The target is a HIT domain-containing protein from unclassified Chloroflexota.

Target sequence: MMTQLIACPICAWSPDNPVYVLLYETDTWRVVLAPNQALVGRCILHLKRHCADLADLTADEVFDWLAVIKVMENALRTAFDATLFNVSCYMNHAYRENPPNPHIHWWFVPRYNHAVELQDWTFEDPEFGNPYRHDLLLEAPQALHQEIGARIRLALEDSRTRQNK

Starting minibinder sequence: MPTYYRPKGLSDEDMQRVLDAQEMYRRGQRKEARRIQRELLMGEVDPLYKAHAKRDEESDDDDFDPFDD

Predicted starting complex, target first:
């Protein structure tokens, strides 16, 4: 019985998750689009293997992580003209549980020195130049969340086509 | 707090409720703030999406904030 896996929300993620939607994956990492889109394109890179400590990553996982970063930066630049990326591994909330059961994941947060127009929405990053605020909330409407995902996927497909030429 | 997003398709009343939930989130009422914005912004959507969003509301905060404030 695998009750420990059920207790980890990252291990429990599945491809039919409509809230944390798959954008890209490798053999070892998965990139999902977060529901909170106050900063457009905010996503999570999570390790497929349940592992609690960055020091325990394998060499293959580390090289694959860099490959994911390169792909996702290019995709977000293409899709939204993103200016900068803040990439952080925190895991603090896992330690609110007893015993804690952390699972390596990286927040991948695009930053903008310009407005982004999507559907009926205007997005800005008025504190660009400073650390991003961790108290921002926008639970994006389904149609907006789907468009953000679709633009990122299109940019990922364009990059793959260019690399194959 | 400066403006990070501006929807054009909401009534002034609904926009104010969205912003009130943002303030709740900033003050640490994160689960309730997310619930309010989901109700206002998601409307009538795919039943699977609603079921997943409801399960997410029943779990702890999945948007990690390292500052806890």
């Amino acid at each position: 019985m695998m009750t420990q896996l059920i207790a980890c929300p990252i291990c429990a993620w599945s491809p039919d998750n409509p809230v944390y939607v798959l954008l890209y994956e490798t053999d070892t990492w998965r990139v999902v689009l977060a529901p909170n889109q106050a900063l457009v394109g905010r996503c999570i890179l999570h390790l497929k293997r349940h592992c609690a400590d960055l020091a325990d990553l394998t060499a293959d996982e580390v090289f694959d992580w860099l490959a994911v970063i390169k792909v996702m930066e290019n995709a977000l630049r293409t899709a939204f003209d993103a200016t900068l990326f803040n990439v952080s591994c925190y895991m603090n909330h896992a330690y609110r549980e007893n015993p804690p059961n952390p699972h390596i994941h990286w927040w991948f947060v695009p930053r903008y020195n310009h407005a982004v127009e999507l559907q009926d929405w205007t997005f800005e990053d008025p504190e660009f130049g400073n650390p991003y605020r961790h108290d921002l909330l926008l639970e994006a409407p389904q149609a907006l969340h789907q468009e953000i995902g679709a633009r990122i996927r299109l940019a990922l497909e364009d990059s793959r086509t260019r690399q194959n030429k | 707090m400066p403006t990070y997003y501006r929807p054009k398709g909401l009534s002034d009343e609904d926009m104010q409720r969205v912003l009130d939930a943002q303030e709740m989130y900033r003050r640490g009422q994160r689960k309730e703030a997310r619930r309010i914005q989901r109700e206002l912004l998601m409307g009538e959507v795919d039943p699977l999406y609603k079921a997943h969003a409801k399960r997410d509301e029943e779990s702890d905060d999945d948007d990690f904030d390292p500052f806890d404030d």

All structures and binding outcomes described here are computed predictions, not measurements.

## Step 1: D68S

The binder bearing D68S is predicted to perform like the starting design. In the binder's C-terminal tail, D68 only grazes target H93, whereas serine hydrogen-bonds to target H134. The new bond brings no evident advantage, and the edit is not kept.

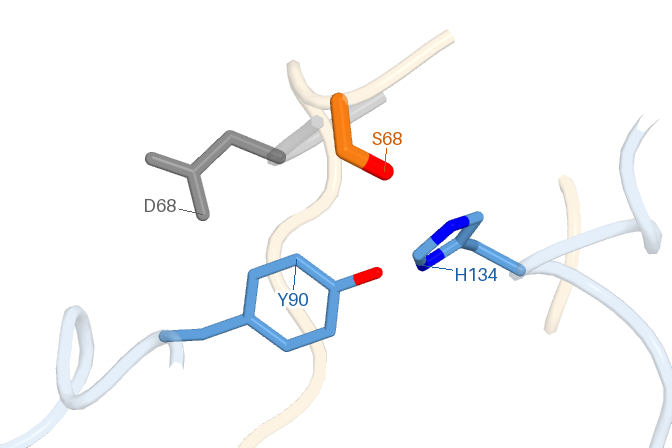
D68S near target Y90 and H134, with the old binder laid onto the new pose, the old side chain gray, the new one orange and target residues blue. Dashes in these pictures mark polar contacts in a single prediction; the text counts only contacts that most of the models share.

## Step 2: H52Y

The complex with the H52Y variant is predicted to be tighter than the starting one. In the binder's third helix, tyrosine preserves the histidine's packing against target P18 and V19 and adds a hydrogen bond to target D16. Its longer reach probably explains the gain, and the edit is carried forward.

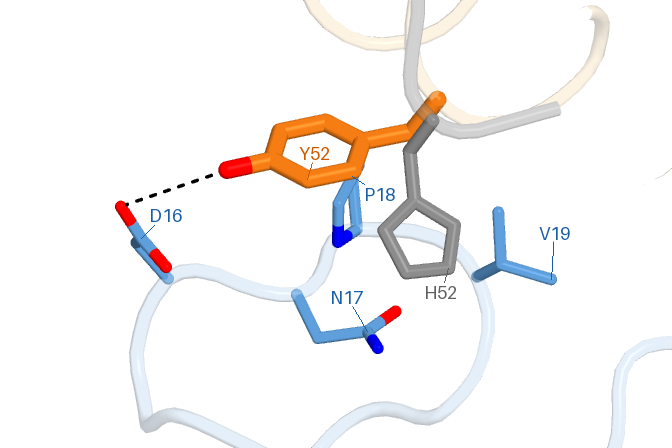
H52Y beside target D16, N17, P18 and V19.

## Step 3: Y4H

Y4H is likely a setback for predicted binding. Y4, in the binder's N-terminal loop, lies against target L39, D125, P126, E127, R133 and L136, and hydrogen-bonds to E127. Histidine retains the backbone bond to target E124 but packs against only P126 and L136. The smaller, more polar ring appears to underfill this site, so tyrosine stays.

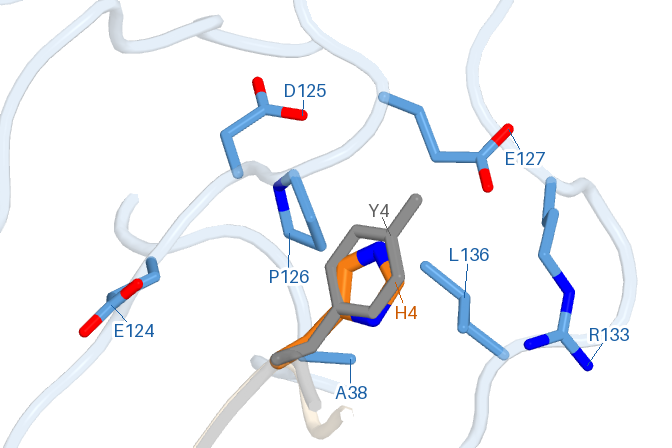
Y4H among target E124, P126, E127, R133 and L136.

## Step 4: Y4M+R38K+D56W

The model suggests that Y4M+R38K+D56W leaves affinity far lower than before. The edits replace the binder's well-packed Y4 ring, the second-helix arginine that forms a salt bridge with target E139, and a third-helix aspartate at the edge of target V19 and Y20. The variant cannot be placed reliably on the target, so its contacts are unknown. Losing Y4 plausibly contributes, given step 3, but no edit is isolated and none is kept.

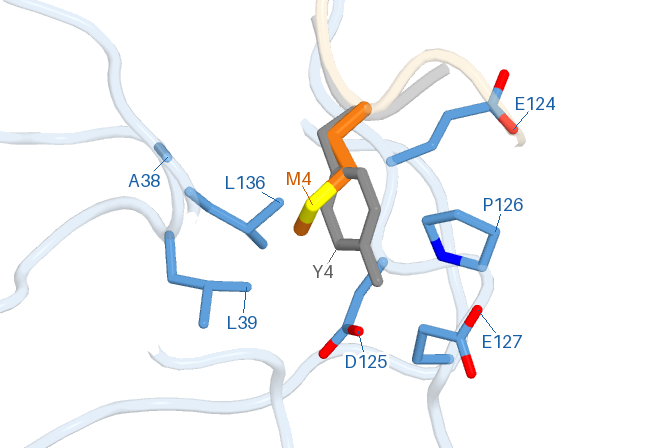
Y4M with target L39, E124, P126, E127 and L136.

## Step 5: T3Y+R6H+F67W

T3Y+R6H+F67W seems to diminish predicted affinity. Binder position 3 remains peripheral. In the binder's strand, H6 keeps the backbone bond to target T122 but loses the arginine's salt bridge to target E124. The pose shifts, and the tail's W67 settles against target P9, I10, W13, Y20, I44 and H46, whereas F67 made little contact. Losses around the binder's N-terminus may outweigh this packing, and the edits are dropped.

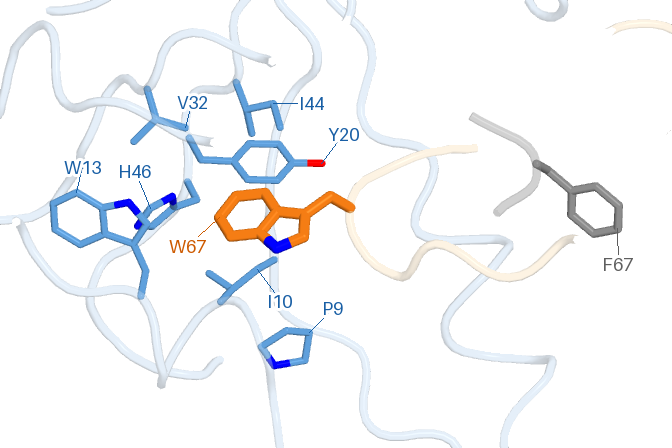
F67W among target P9, I10, W13, Y20, I44 and H46, with the old binder laid onto the new pose.

## Step 6: P7V+A53M+D65H

Relative to the best design so far, P7V+A53M+D65H gives a binder of equivalent predicted affinity. In a shifted pose, binder V7 retains the proline's contact with target W121 and adds D120, while binder M53 finds no stable partner. Tail position 65 trades packing on target W107 for packing and a hydrogen bond with target Y20. These exchanges appear to balance, and none is retained.

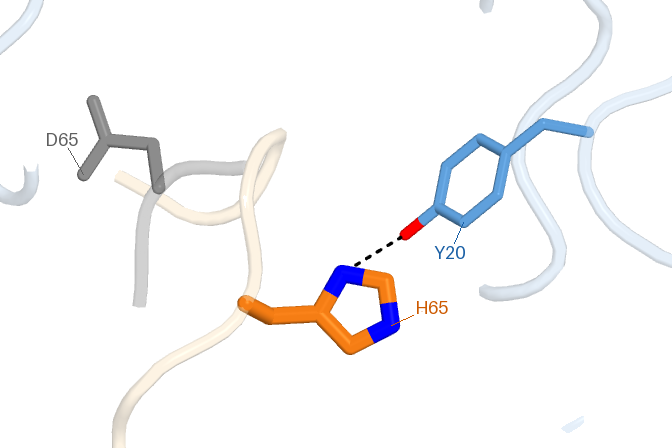
D65H beside target Y20, with the old binder laid onto the new pose.

## Step 7: P2A

The binder bearing P2A is predicted to underperform the best design so far. Binder P2 rests on target P126 and E127, but alanine reaches only P126, and binder Y4 loses its hydrogen bond to E127. Proline's rigid ring may help position the N-terminal loop in this pose. The edit is discarded.

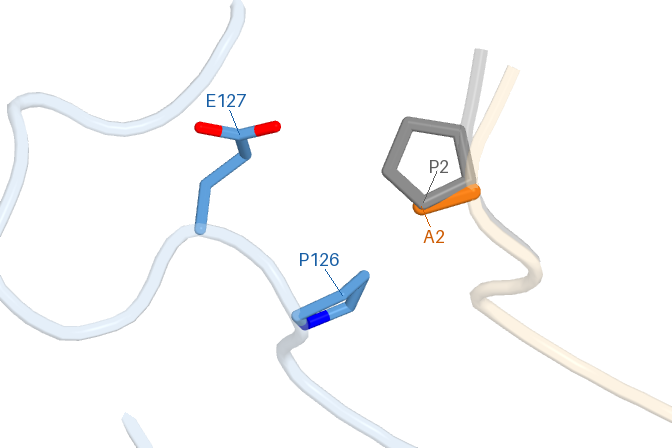
P2A beside target P126 and E127.

## Step 8: P2Y

The complex with the P2Y variant is predicted to be less tight than that of the best design so far. Despite its size, tyrosine also touches only target P126, and the bond from binder Y4 to target E127 again disappears. Bulk apparently cannot substitute for proline's shape, and the edit is not kept.

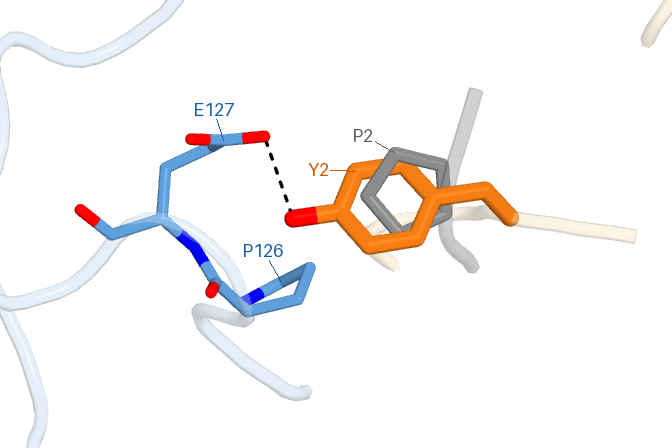
P2Y beside target P126 and E127.

## Step 9: G9H+Y49I+D65I

G9H+Y49I+D65I is likely a setback for modelled affinity. Binder H9 packs against target D120, which glycine scarcely reached. Binder I49 keeps target P18 but exchanges V19 for Q142, and tail position 65 moves from target W107 to V19 and Y20. As the pose shifts, binder M1, P2 and Y4 each lose a contact, which may account for the decline. All three edits are dropped.

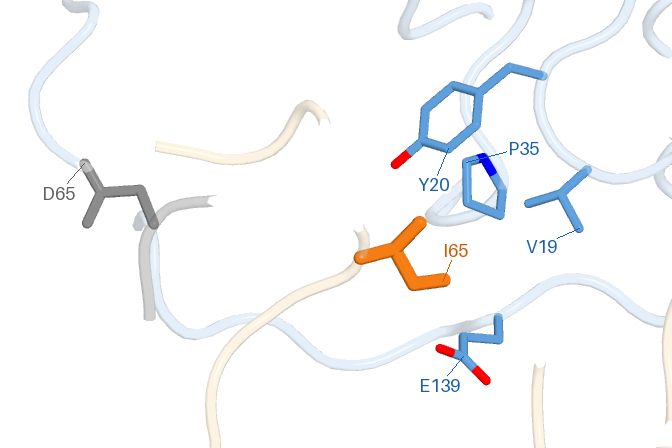
D65I near target V19, Y20, P35 and E139, with the old binder laid onto the new pose.

## Step 10: P2K+R34K+V45A

The model suggests that P2K+R34K+V45A leaves affinity higher than before. The edited residues' contacts do not explain this: binder K2 touches only target P126, K34 packs against target L137 and E139 as arginine did, and A45 gives up the valine's contact with target Q142.

The pose shifts, however, bringing binder M42 against target E139 and binder D46 against target P141, with a hydrogen bond to the backbone of Q142. This may more than offset N-terminal losses resembling those of steps 7 and 8. The edits are carried forward together, with no credit assignable to any one.

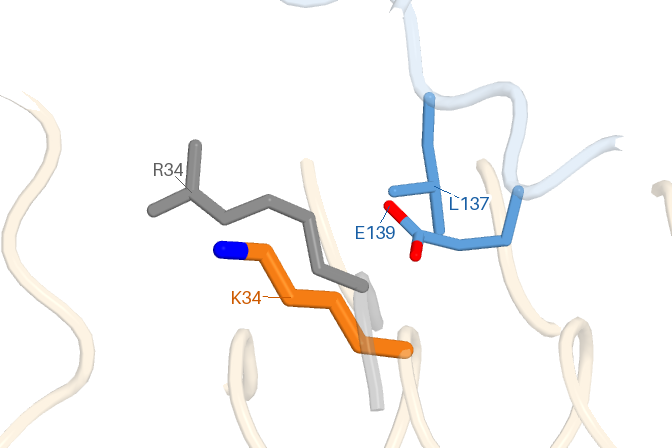
R34K beside target L137 and E139.

## Step 11: Y5F

Y5F seems to enhance predicted affinity. In the binder's strand, phenylalanine keeps the tyrosine's packing against target A38, W121, F123 and L138, but gives up contact with L137, including a hydrogen bond to its backbone. The site is largely nonpolar, so that bond may not have repaid the cost of stripping water from the hydroxyl. The edit is carried forward.

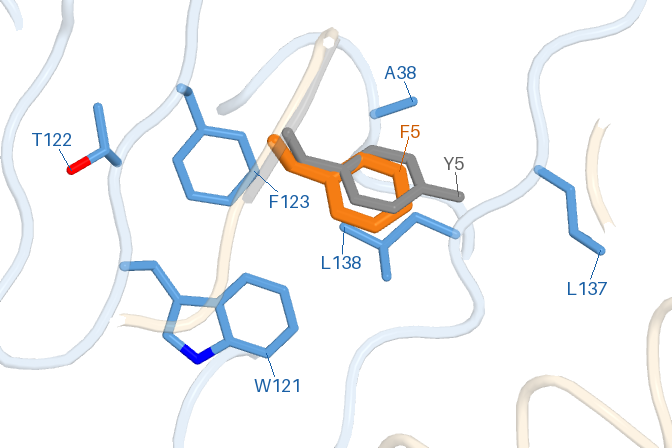
Y5F among target A38, W121, F123, L137 and L138.

## Step 12: Y25F

Relative to the best design so far, Y25F yields a binder predicted to be equivalent. Either ring, projecting from the binder's first helix, lies against target D135, L136 and L137. The hydroxyl appears to matter little here, and Y25 remains.

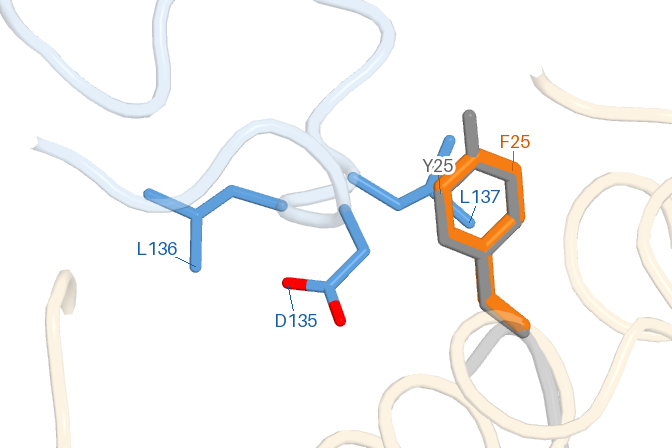
Y25F against target D135, L136 and L137.

## Step 13: K2E+F5Y+Y52R

The binder bearing K2E+F5Y+Y52R is predicted to fall far short of the best design so far. Binder E2 still touches target P126 but brings negative charge toward an acidic loop. F5Y restores the hydroxyl and its bond to target L137, reversing step 11.

Binder Y52 by now lies against target V19, P35, E139 and A140. Arginine keeps its hydrogen bond to the A140 backbone and gains a salt bridge with E139, yet packs against only P35. Each edit could contribute to the loss, and none is kept.

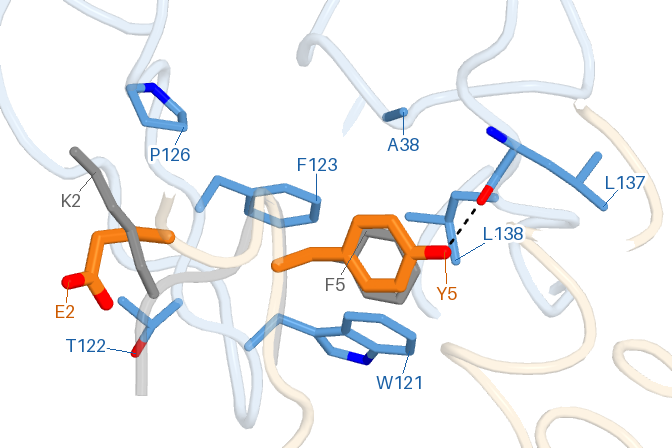
F5Y and K2E with target A38, W121, F123, P126, L137 and L138.

## Step 14: A33T+Y52H+R55I

The complex with the A33T+Y52H+R55I variant is predicted to be far less tight than that of the best design so far. Binder positions 33 and 55 only skim the target, before and after. Binder H52 hydrogen-bonds to target E139 but loses the tyrosine's packing and backbone bond at target A140. Step 2 makes the shorter ring a plausible cause, although the other edits may share responsibility. The set is discarded.

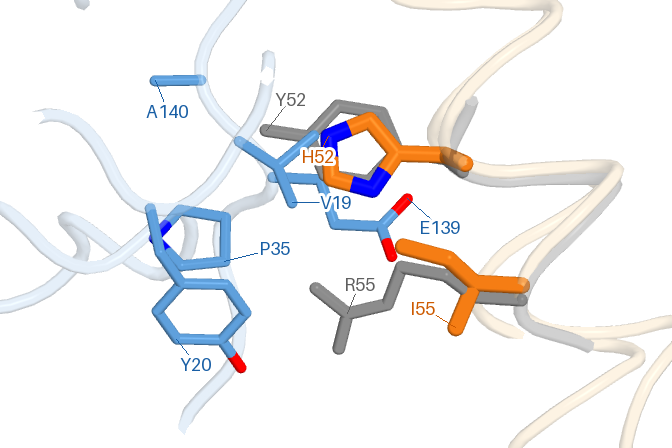
Y52H and R55I near target V19, Y20, P35, E139 and A140.

## Step 15: D68E

D68E is likely a wash for predicted binding. Binder D68 now hydrogen-bonds to target Y20, forms a salt bridge with R42 and rests on W107. Glutamate preserves all of these and adds a backbone hydrogen bond with target H93. The site seems to accept either length of acidic side chain, and D68 stays.

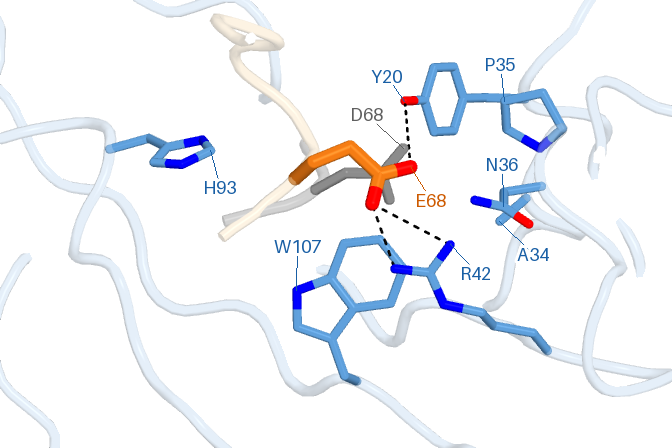
D68E among target Y20, R42, H93 and W107.

## Step 16: Y25W

The model suggests that Y25W leaves affinity lower than before. Tryptophan gains a hydrogen bond to the backbone of target D135 but loses the tyrosine's packing against L136. Elsewhere, binder K8 loses its contacts with target L118 and W121. Since phenylalanine is tolerated, the larger ring may disturb how the binder sits, and the edit is not kept.

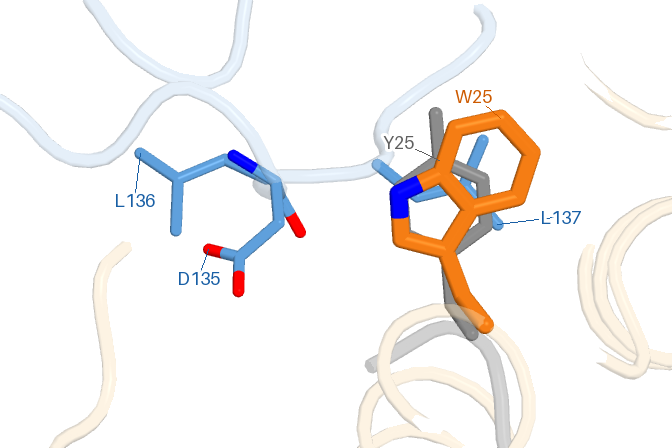
Y25W against target D135, L136 and L137.

## The final design

The best design overall carries P2K+Y5F+R34K+V45A+H52Y. It is predicted to bind far better than the starting design, with a confidently modelled interface.

Final sequence: MKTYFRPKGLSDEDMQRVLDAQEMYRRGQRKEAKRIQRELLMGEADPLYKAYAKRDEESDDDDFDPFDD

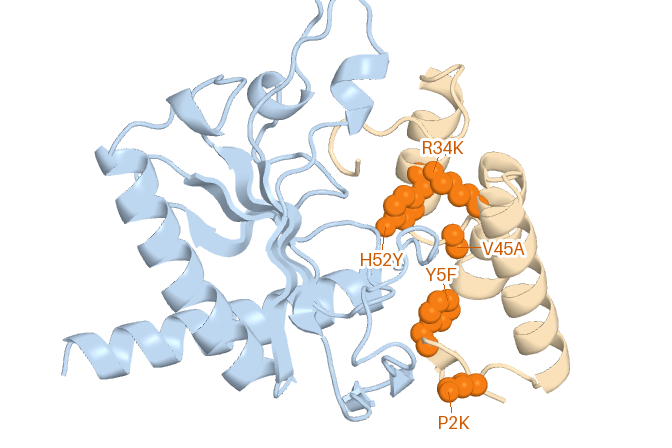
The whole final complex, with the target pale blue, the binder pale orange and side chains that differ from the start as orange spheres.

## What the predictions favor

The predictions favor a binder whose residues 4 to 8 pair, backbone to backbone, with target E124, T122 and D120. Along this stretch they prefer tyrosine at position 4, against target P126 and L136, and phenylalanine at position 5, in the nonpolar site around target W121 and F123. Binder position 52 also favors tyrosine, which combines ring packing with a hydrogen bond to the backbone of target A140.

The target loop from D135 to E139 accepts tyrosine or phenylalanine at binder position 25, and is further held by hydrogen bonds from binder Q37 and a salt bridge from R38. The binder's acidic tail meets target R42 and R96, with aspartate or glutamate serving at position 68. Q37, R38 and the other tail residues are never edited alone, so their importance is inferred from contacts.

The predictions disfavor histidine at binder positions 4 and 52, a ring hydroxyl at 5 and tryptophan at 25. Replacing P2 with alanine or tyrosine is also unfavorable, while lysine there is supported only alongside R34K+V45A. A new hydrogen bond or salt bridge is generally a poor trade in these models when it costs existing aromatic packing.